Client: The target is a bacterial STAS/SEC14 domain-containing protein, possibly just one domain of it, and the binder is a nanobody.

Target sequence: MGITYTFEQGFLWYRMSGHQNVEETRAGFEAAFQDPAFRPGLPVLIDARDTPGRRSASDLASLAAFFGAHRHVLGRRFALLISEKNPSPGKYSRVLVPQSDRYKVRFFVFYEPEAAIEWLTSPEATD

Starting nanobody: EVQLVESGGGVVQPGGSLRLSCVASRITISDIRMAWYRQTPGNQRDWLATILPNGNSFYADSVKGRFTVSRDNAKNTVYLQMNSLRPEDTALYYCRDNYDGYWGQGTLVTVSS

The two are predicted to dock like this:
């Protein structure tokens, strides 16, 4: 339960499960930065399909602020992967996507890992 | 309420081509991601192609080089050009608003000799 991560070919995959408070969430994401395999500039897949799925707008904005603040350590592309069973999927996009201009990065919400991965590993500068 | 209506499905021989259309109403597609999916009986929907607001697109491996997604923002419409069709492309094809998550009703494509 919690947040785990793996370093894929060309991106960082965070997997979230269960429920975390704000501090657990921050600590879980920060753990990857101290891993010897960490390399700067990786785009990020935030896989939240295995969470309860009812994040507030404030929680989503905090997520965007965390990754936006770390855009110089991570890459500029952040994919949030949510379950098809999420009751309010539009809320995720309406809160996250506009944050892209604020932080000079790109946030998109996905339902399929294949689509997210294809975007994150695309060779063109997209955004 | 948001409505997505697919059309252009039909019966075609292997090696043939079809162009699918998805007309959106009560949502403006110019600023959102749109995507195409397909579904065969007893299976979940498979993602095929996505088009971004800036016009860039990307594809599942199974359709790369054969399918092309495009949009006409003035007509609030997304297209899927399908070339070199194979019998395994037979499916119900859906478009999807990847911003709010709305689905169309689907249009049937049958590839058979």
């Amino acid at each position: 339960m919690g947040i785990t991560y793996t370093f894929e070919q060309g991106f960082l995959w965070y997997r979230m499960s269960g429920h975390q408070n704000v501090e657990e969430t921050r600590a879980g994401f920060e753990a990857a930065f101290q891993d010897p395999a960490f390399r700067p500039g990786l785009p990020v897949l935030i896989d939240a399909r295995d969470t309860p799925g009812r994040r507030s707008a404030s929680d989503l904005a905090s997520l965007a602020a965390f990754f936006g603040a770390h855009r110089h350590v991570l890459g500029r592309r952040f994919a949030l992967l949510i379950s098809e069973k999420n009751p309010s999927p539009g809320k995720y996009s309406r809160v996250l996507v506009p944050q892209s201009d604020r932080y000079k990065v790109r946030f998109f919400v996905f339902y399929e890992p294949e689509a997210a991965i294809e975007w994150l590993t695309s060779p063109e500068a997209t955004d | 309420e948001v409505q997505l209506v697919e059309s252009g499905g039909g019966v075609v021989q292997p090696g043939g081509s079809l162009r699918l259309s998805c007309v959106a109403s009560r949502i403006t597609i110019s600023d959102i991601r749109m995507a195409w999916y397909r579904q065969t009986p007893g299976n979940q929907r498979d993602w095929l192609a996505t088009i971004l607001p800036n016009g860039n697109s990307f594809y599942a491996d199974s359709v790369k080089g054969r399918f092309t997604v495009s949009r006409d923002n003035a007509k609030n419409t997304v297209y899927l050009q399908m070339n070199s069709l194979r019998p395994e492309d037979t499916a119900l094809y859906y478009c999807r608003d990847n911003y709010d998550g709305y689905w169309g009703q689907g249009t049937l494509v049958t590839v058979s000799s």

Where does the nanobody sit?

Consultant: On the target's C-terminal portion, across a strand bearing Phe108, Val109 and Phe110, the loop at Tyr111 and Glu112, and helices carrying Arg94, Glu118 and Trp119. Numbering is sequential along each chain, not an antibody scheme. Every structure and binding verdict here comes from computation, not experiment.

Client: Binder Phe58, in CDR2, rests against target Phe110, Ala115, Glu118 and Trp119. Should F58S go into affinity maturation?

Consultant: No; it is predicted to undermine binding severely. No reliable complex emerges, probably because serine is too small and polar to cover this largely hydrophobic patch.

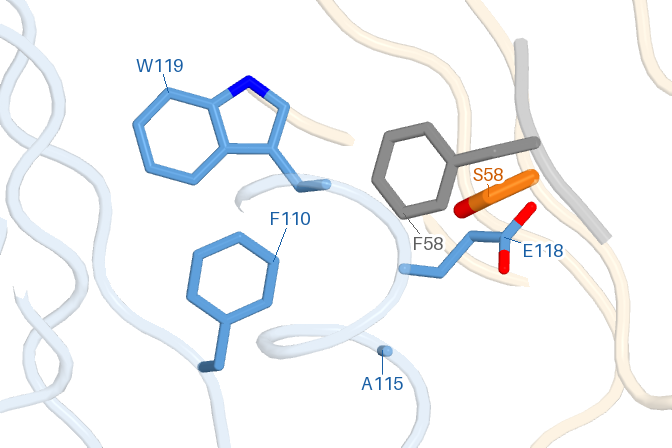
F58S beside target Phe110, Ala115, Glu118 and Trp119, with the old side chain gray, the new one orange and target residues blue. Dashes in these pictures mark polar contacts in a single prediction; the text goes by what most predictions agree on, which may be fewer bonds.

Client: Binder Arg96, in CDR3, forms salt bridges with target Glu84 and Glu112 and leans on Tyr111. How would R96V change the interaction?

Consultant: It would weaken it greatly in the model, leaving the placement uncertain. Valine has neither the charge nor the reach for those glutamates.

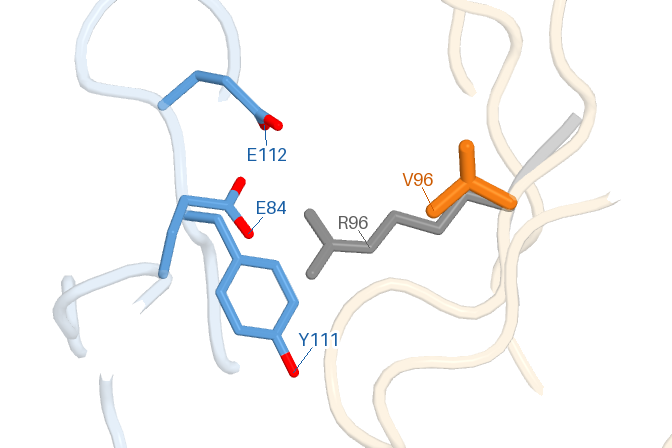
R96V laid onto the earlier pose, with target Glu84, Tyr111 and Glu112.

Client: Binder Gly101, in CDR3, just grazes target Tyr111. True or false: G101W changes binding very little.

Consultant: False; predicted binding deteriorates sharply, with no trustworthy pose. Tryptophan may not fit, or the loop may need glycine's flexibility.

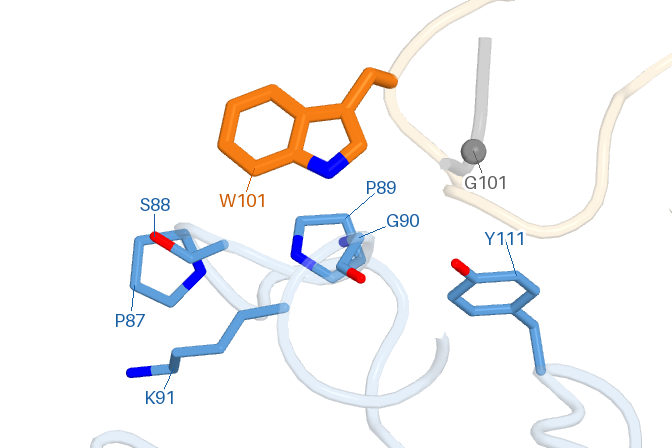
G101W laid onto the earlier pose, near target Pro89, Gly90 and Tyr111.

Client: Say what G101Y does at that same glycine.

Consultant: It loosens the modelled interaction drastically. The nanobody again finds no clear placement, suggesting that a smaller ring poses the same problem.

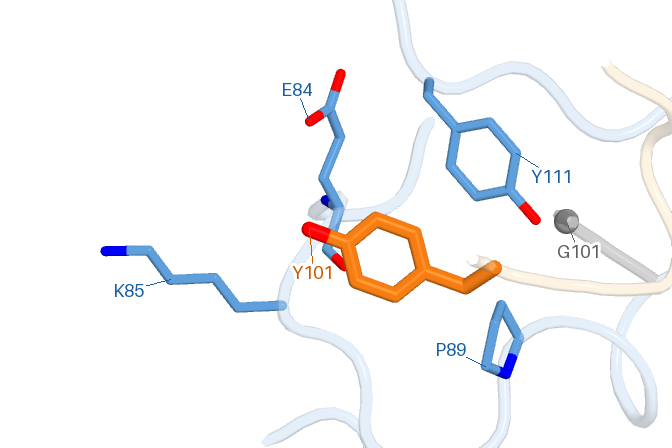
G101Y near target Glu84, Lys85, Pro89 and Tyr111.

Client: Back to binder Arg96, between the target's two glutamates. Does R96H hurt binding?

Consultant: Yes, badly, by prediction, and the docking is unreliable. Histidine is shorter and mostly neutral, so it probably cannot sustain the salt bridges.

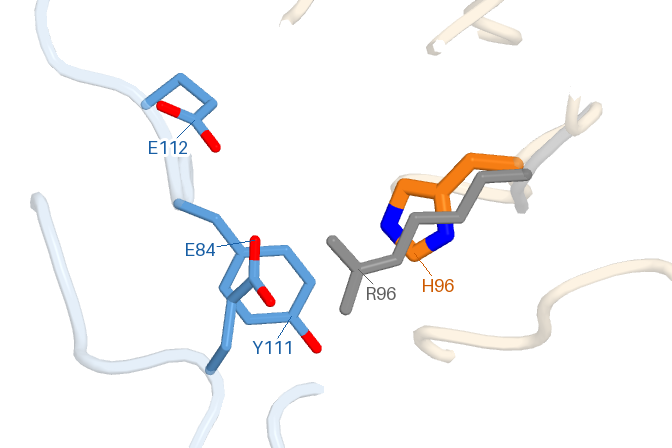
R96H with target Glu84, Tyr111 and Glu112.

Client: Binder Asp100, in CDR3, makes a salt bridge with target Arg94. Your verdict on D100E: tighter, looser or the same?

Consultant: Tighter, as computed, so D100E enters the baseline. Glutamate keeps the bridge and also lies against Arg94, though binder Phe58 loses contact with target Phe110. The extra methylene may let it meet the arginine more closely.

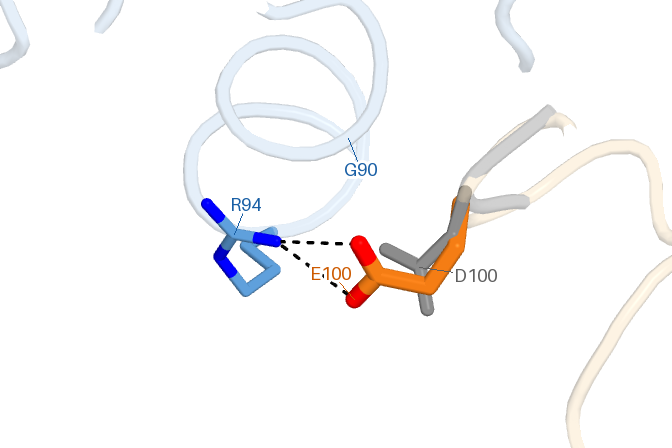
D100E with target Gly90 and Arg94.

Client: Binder Asn98, in CDR3, brushes target Ser93 and Val109. Should N98D go into affinity maturation?

Consultant: No; it looks set to undermine binding heavily. Aspartate adds only a glancing contact with Tyr111, while binder Tyr37 loses its hydrogen bond to target Glu112. A negative charge may be unwelcome near this acidic region.

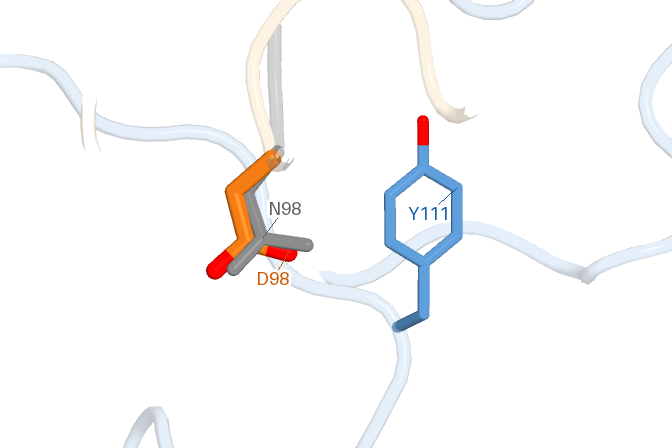
N98D beside target Tyr111.

Client: Binder Arg33, in CDR1, lies on target Phe108 and Phe110 and hydrogen-bonds to the Val109 backbone. How would R33F change the interaction?

Consultant: It is expected to weaken it greatly. Phenylalanine touches both rings but cannot make the hydrogen bond, and binder Leu52 slips off Phe108. Those losses apparently outweigh a new bond from binder Asn54 to the backbone of target Asp127.

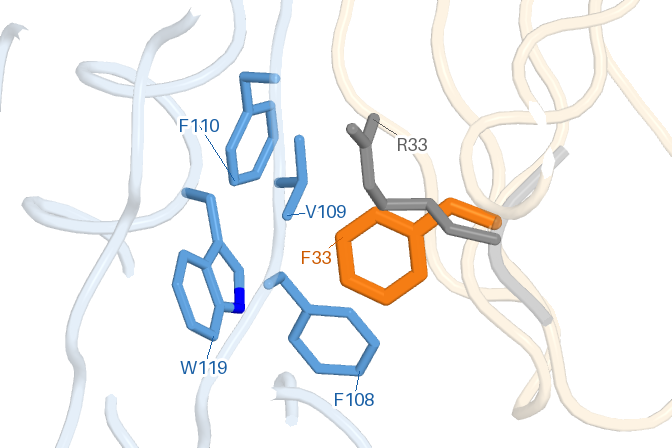
R33F with target Phe108, Val109, Phe110 and Trp119.

Client: Binder Phe58 now contacts target Ala115, Glu118 and Trp119. True or false: F58W changes binding very little.

Consultant: False; computed binding deteriorates steeply. Tryptophan reaches Phe110 and trades packing on Ala115 for a hydrogen bond to its backbone. Those contacts don't explain the drop, though the larger ring may fit awkwardly.

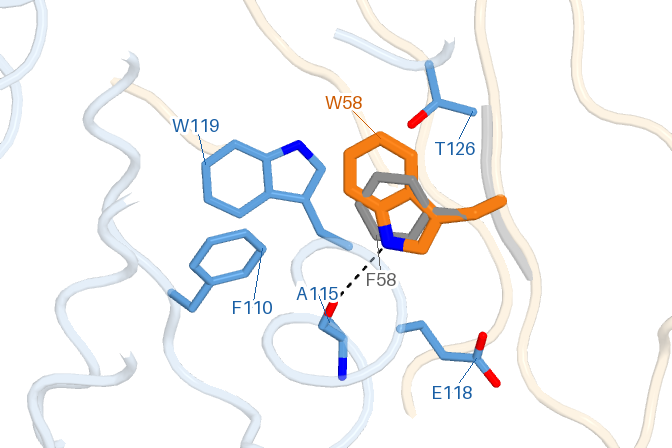
F58W with target Phe110, Ala115, Glu118, Trp119 and Thr126.

Client: Say what R33D does, replacing the binder arginine that bonds to target Val109.

Consultant: It loosens the predicted interaction severely, leaving no dependable pose. Aspartate is short, cannot donate that hydrogen bond, and would put a negative charge against aromatic rings.

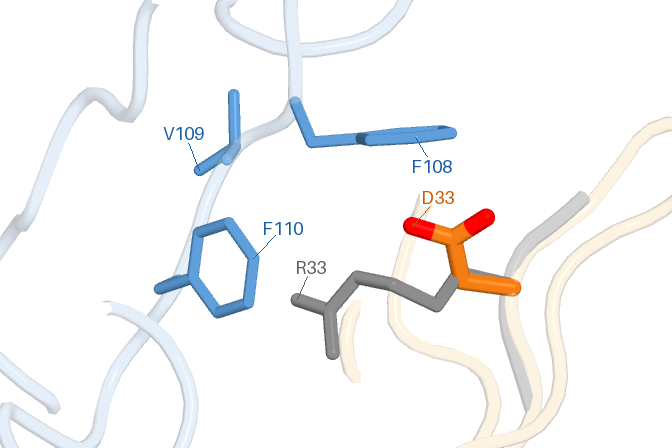
R33D laid onto the earlier pose, with target Phe108, Val109 and Phe110.

Client: Binder Gly101 still skims target Tyr111. With Glu100 next door, does G101Y hurt binding?

Consultant: Yes, the model again shows a large loss and no settled placement. The neighboring mutation evidently does not make a ring tolerable.

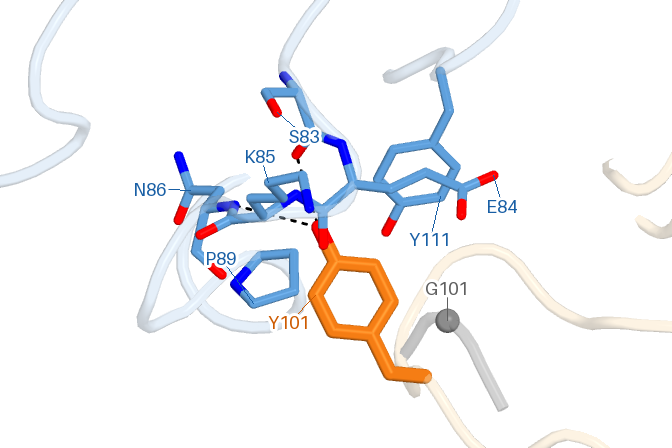
G101Y near target Glu84, Lys85, Asn86, Pro89 and Tyr111.

Client: Return to binder Asn98, lightly touching target Ser93 and Val109. N98R: tighter, looser or the same?

Consultant: Much looser, by prediction, without a credible pose. Since both charges fare badly, this position may need a compact, neutral side chain.

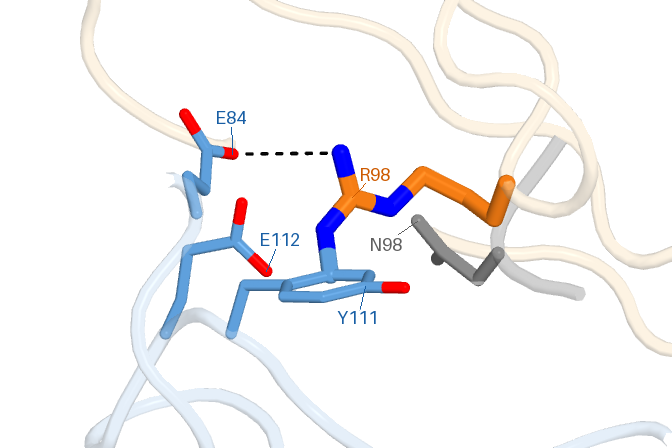
N98R with target Glu84, Tyr111 and Glu112.

Client: Binder Arg33 still contacts target Phe108, Val109 and Phe110. Should R33Q go into affinity maturation?

Consultant: Yes; it boosts predicted binding and joins D100E in the baseline. Glutamine gives up Phe110 but keeps Phe108 and the Val109 backbone bond. Binder Leu52 gains target Trp119, and binder Phe58 regains Phe110. A smaller, neutral donor plausibly lets these neighbors settle in.

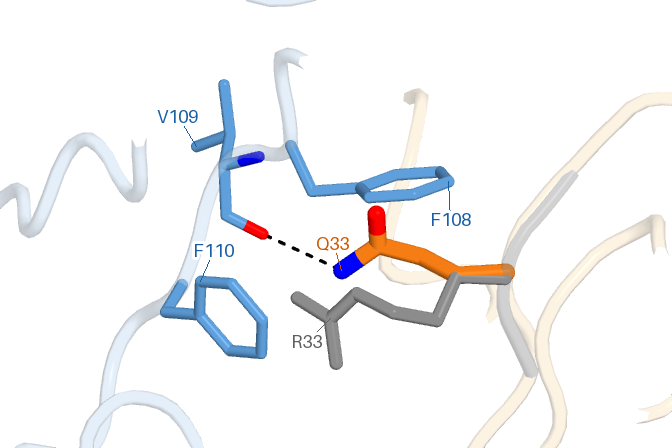
R33Q with target Phe108, Val109 and Phe110.

Client: Binder Leu52, in CDR2, now nestles against target Phe108 and Trp119. How would L52K change the interaction?

Consultant: It would weaken it greatly in the model. Lysine instead hydrogen-bonds to target Thr126 and forms a salt bridge with Asp127. Binder Asn54 and Asn56 bond to the Thr126 backbone, but Gln33 loses its bond to target Val109. Polar contacts with the tail seem a poor exchange for hydrophobic packing and that bond.

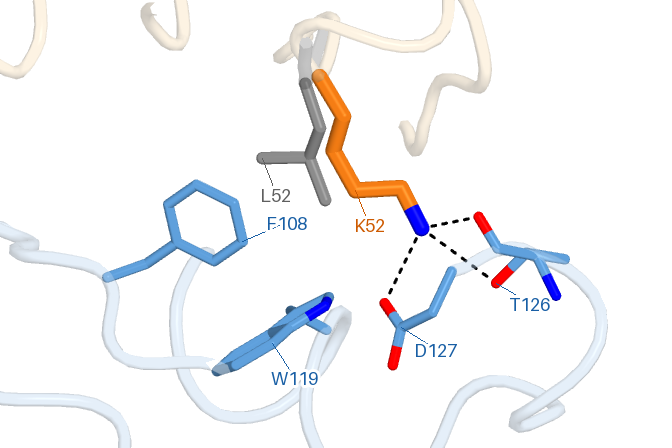
L52K with target Phe108, Trp119, Thr126 and Asp127.

Client: Binder Glu100 has its salt bridge with target Arg94. True or false: E100L changes binding very little.

Consultant: True, as predicted, and the baseline keeps glutamate. Leucine loses the bridge but packs against Arg94, suggesting that nonpolar contact can substitute for charge pairing here.

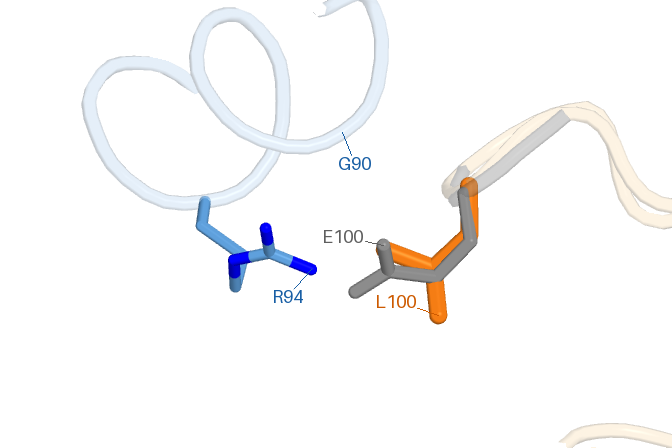
E100L with target Gly90 and Arg94.

Client: Binder Gln33 touches target Phe108 and bonds to the Val109 backbone. Say what Q33Y does.

Consultant: It loosens the computed interaction. Tyrosine keeps both contacts and adds packing on Val109, but binder Leu52 loses target Trp119. The bond alone seems insufficient when a bulky ring disturbs the neighbors.

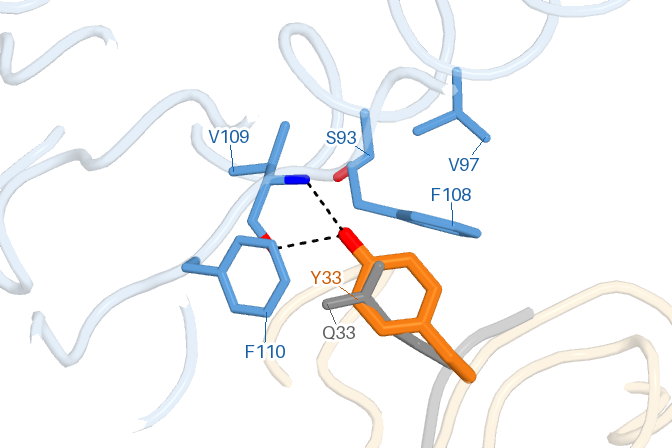
Q33Y with target Ser93, Val97, Phe108, Val109 and Phe110.

Client: In this baseline, binder Arg96 pairs with target Glu84 and rests on Tyr111. Does R96Y hurt binding?

Consultant: Yes, it is predicted to hurt severely, with no convincing pose. Tyrosine offers size but no positive charge, which points again to the salt bridge.

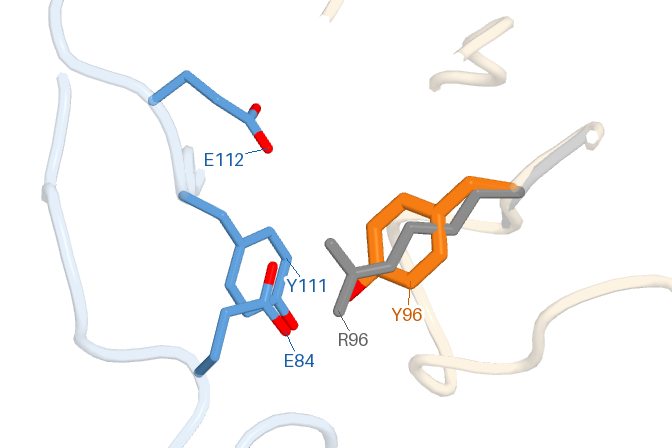
R96Y laid onto the earlier pose, with target Glu84, Tyr111 and Glu112.

Client: Binder Tyr59, in CDR2, scarcely reaches target Glu118. Y59M: tighter, looser or the same?

Consultant: Looser, in the model. Methionine is equally peripheral, yet binder Leu52 loses target Trp119. Direct contacts don't explain this; tyrosine may help hold CDR2 in shape.

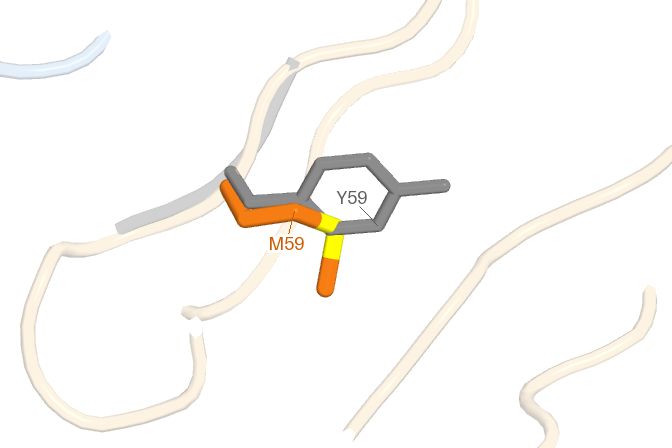
Y59M, with no target residue close enough to draw.

Client: Which design comes out best overall?

Consultant: The one carrying D100E and R33Q. Its predicted binding is far better than the starting design's, and its interface is modelled with confidence.

Final nanobody: EVQLVESGGGVVQPGGSLRLSCVASRITISDIQMAWYRQTPGNQRDWLATILPNGNSFYADSVKGRFTVSRDNAKNTVYLQMNSLRPEDTALYYCRDNYEGYWGQGTLVTVSS

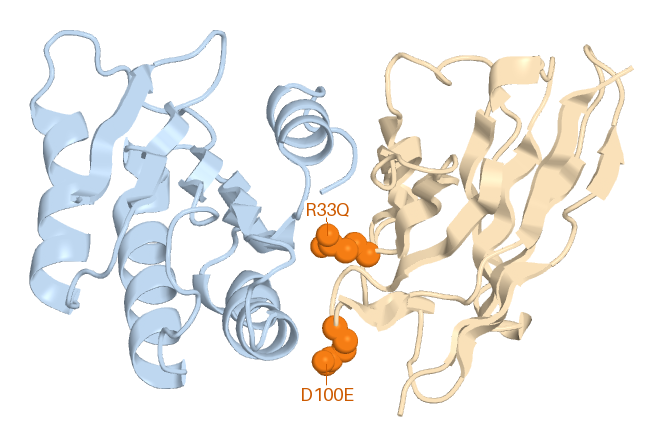
The final complex, target pale blue and binder pale orange, with the side chains that differ from the start as orange spheres.

Client: So what does this target want from a binder?

Consultant: The predictions favor hydrophobic cover for the target's Phe108, Phe110 and Trp119, supplied by binder Leu52 and Phe58. Beside them, position 33 suits a slim, neutral hydrogen-bond donor, glutamine, reaching the target's Val109 backbone. Binder Arg96 supplies a long, positive side chain for target Glu84, while position 100 takes glutamate or leucine against target Arg94.

The model also places binder Tyr37, Trp47 and Lys64 along the target's acidic stretch from Glu112 to Glu118, and binder Tyr99 on the Ser93 to Val97 helix, though no step probes them.

In the binder, the predictions favor keeping Tyr59 and avoiding rings at 33 or 101, aspartate at 33, charges at 52 or 98, a much smaller or a larger residue at 58, and loss of the arginine at 96. Extra contacts alone do not signal a gain here, especially when they come at the cost of packing on the target's aromatic patch.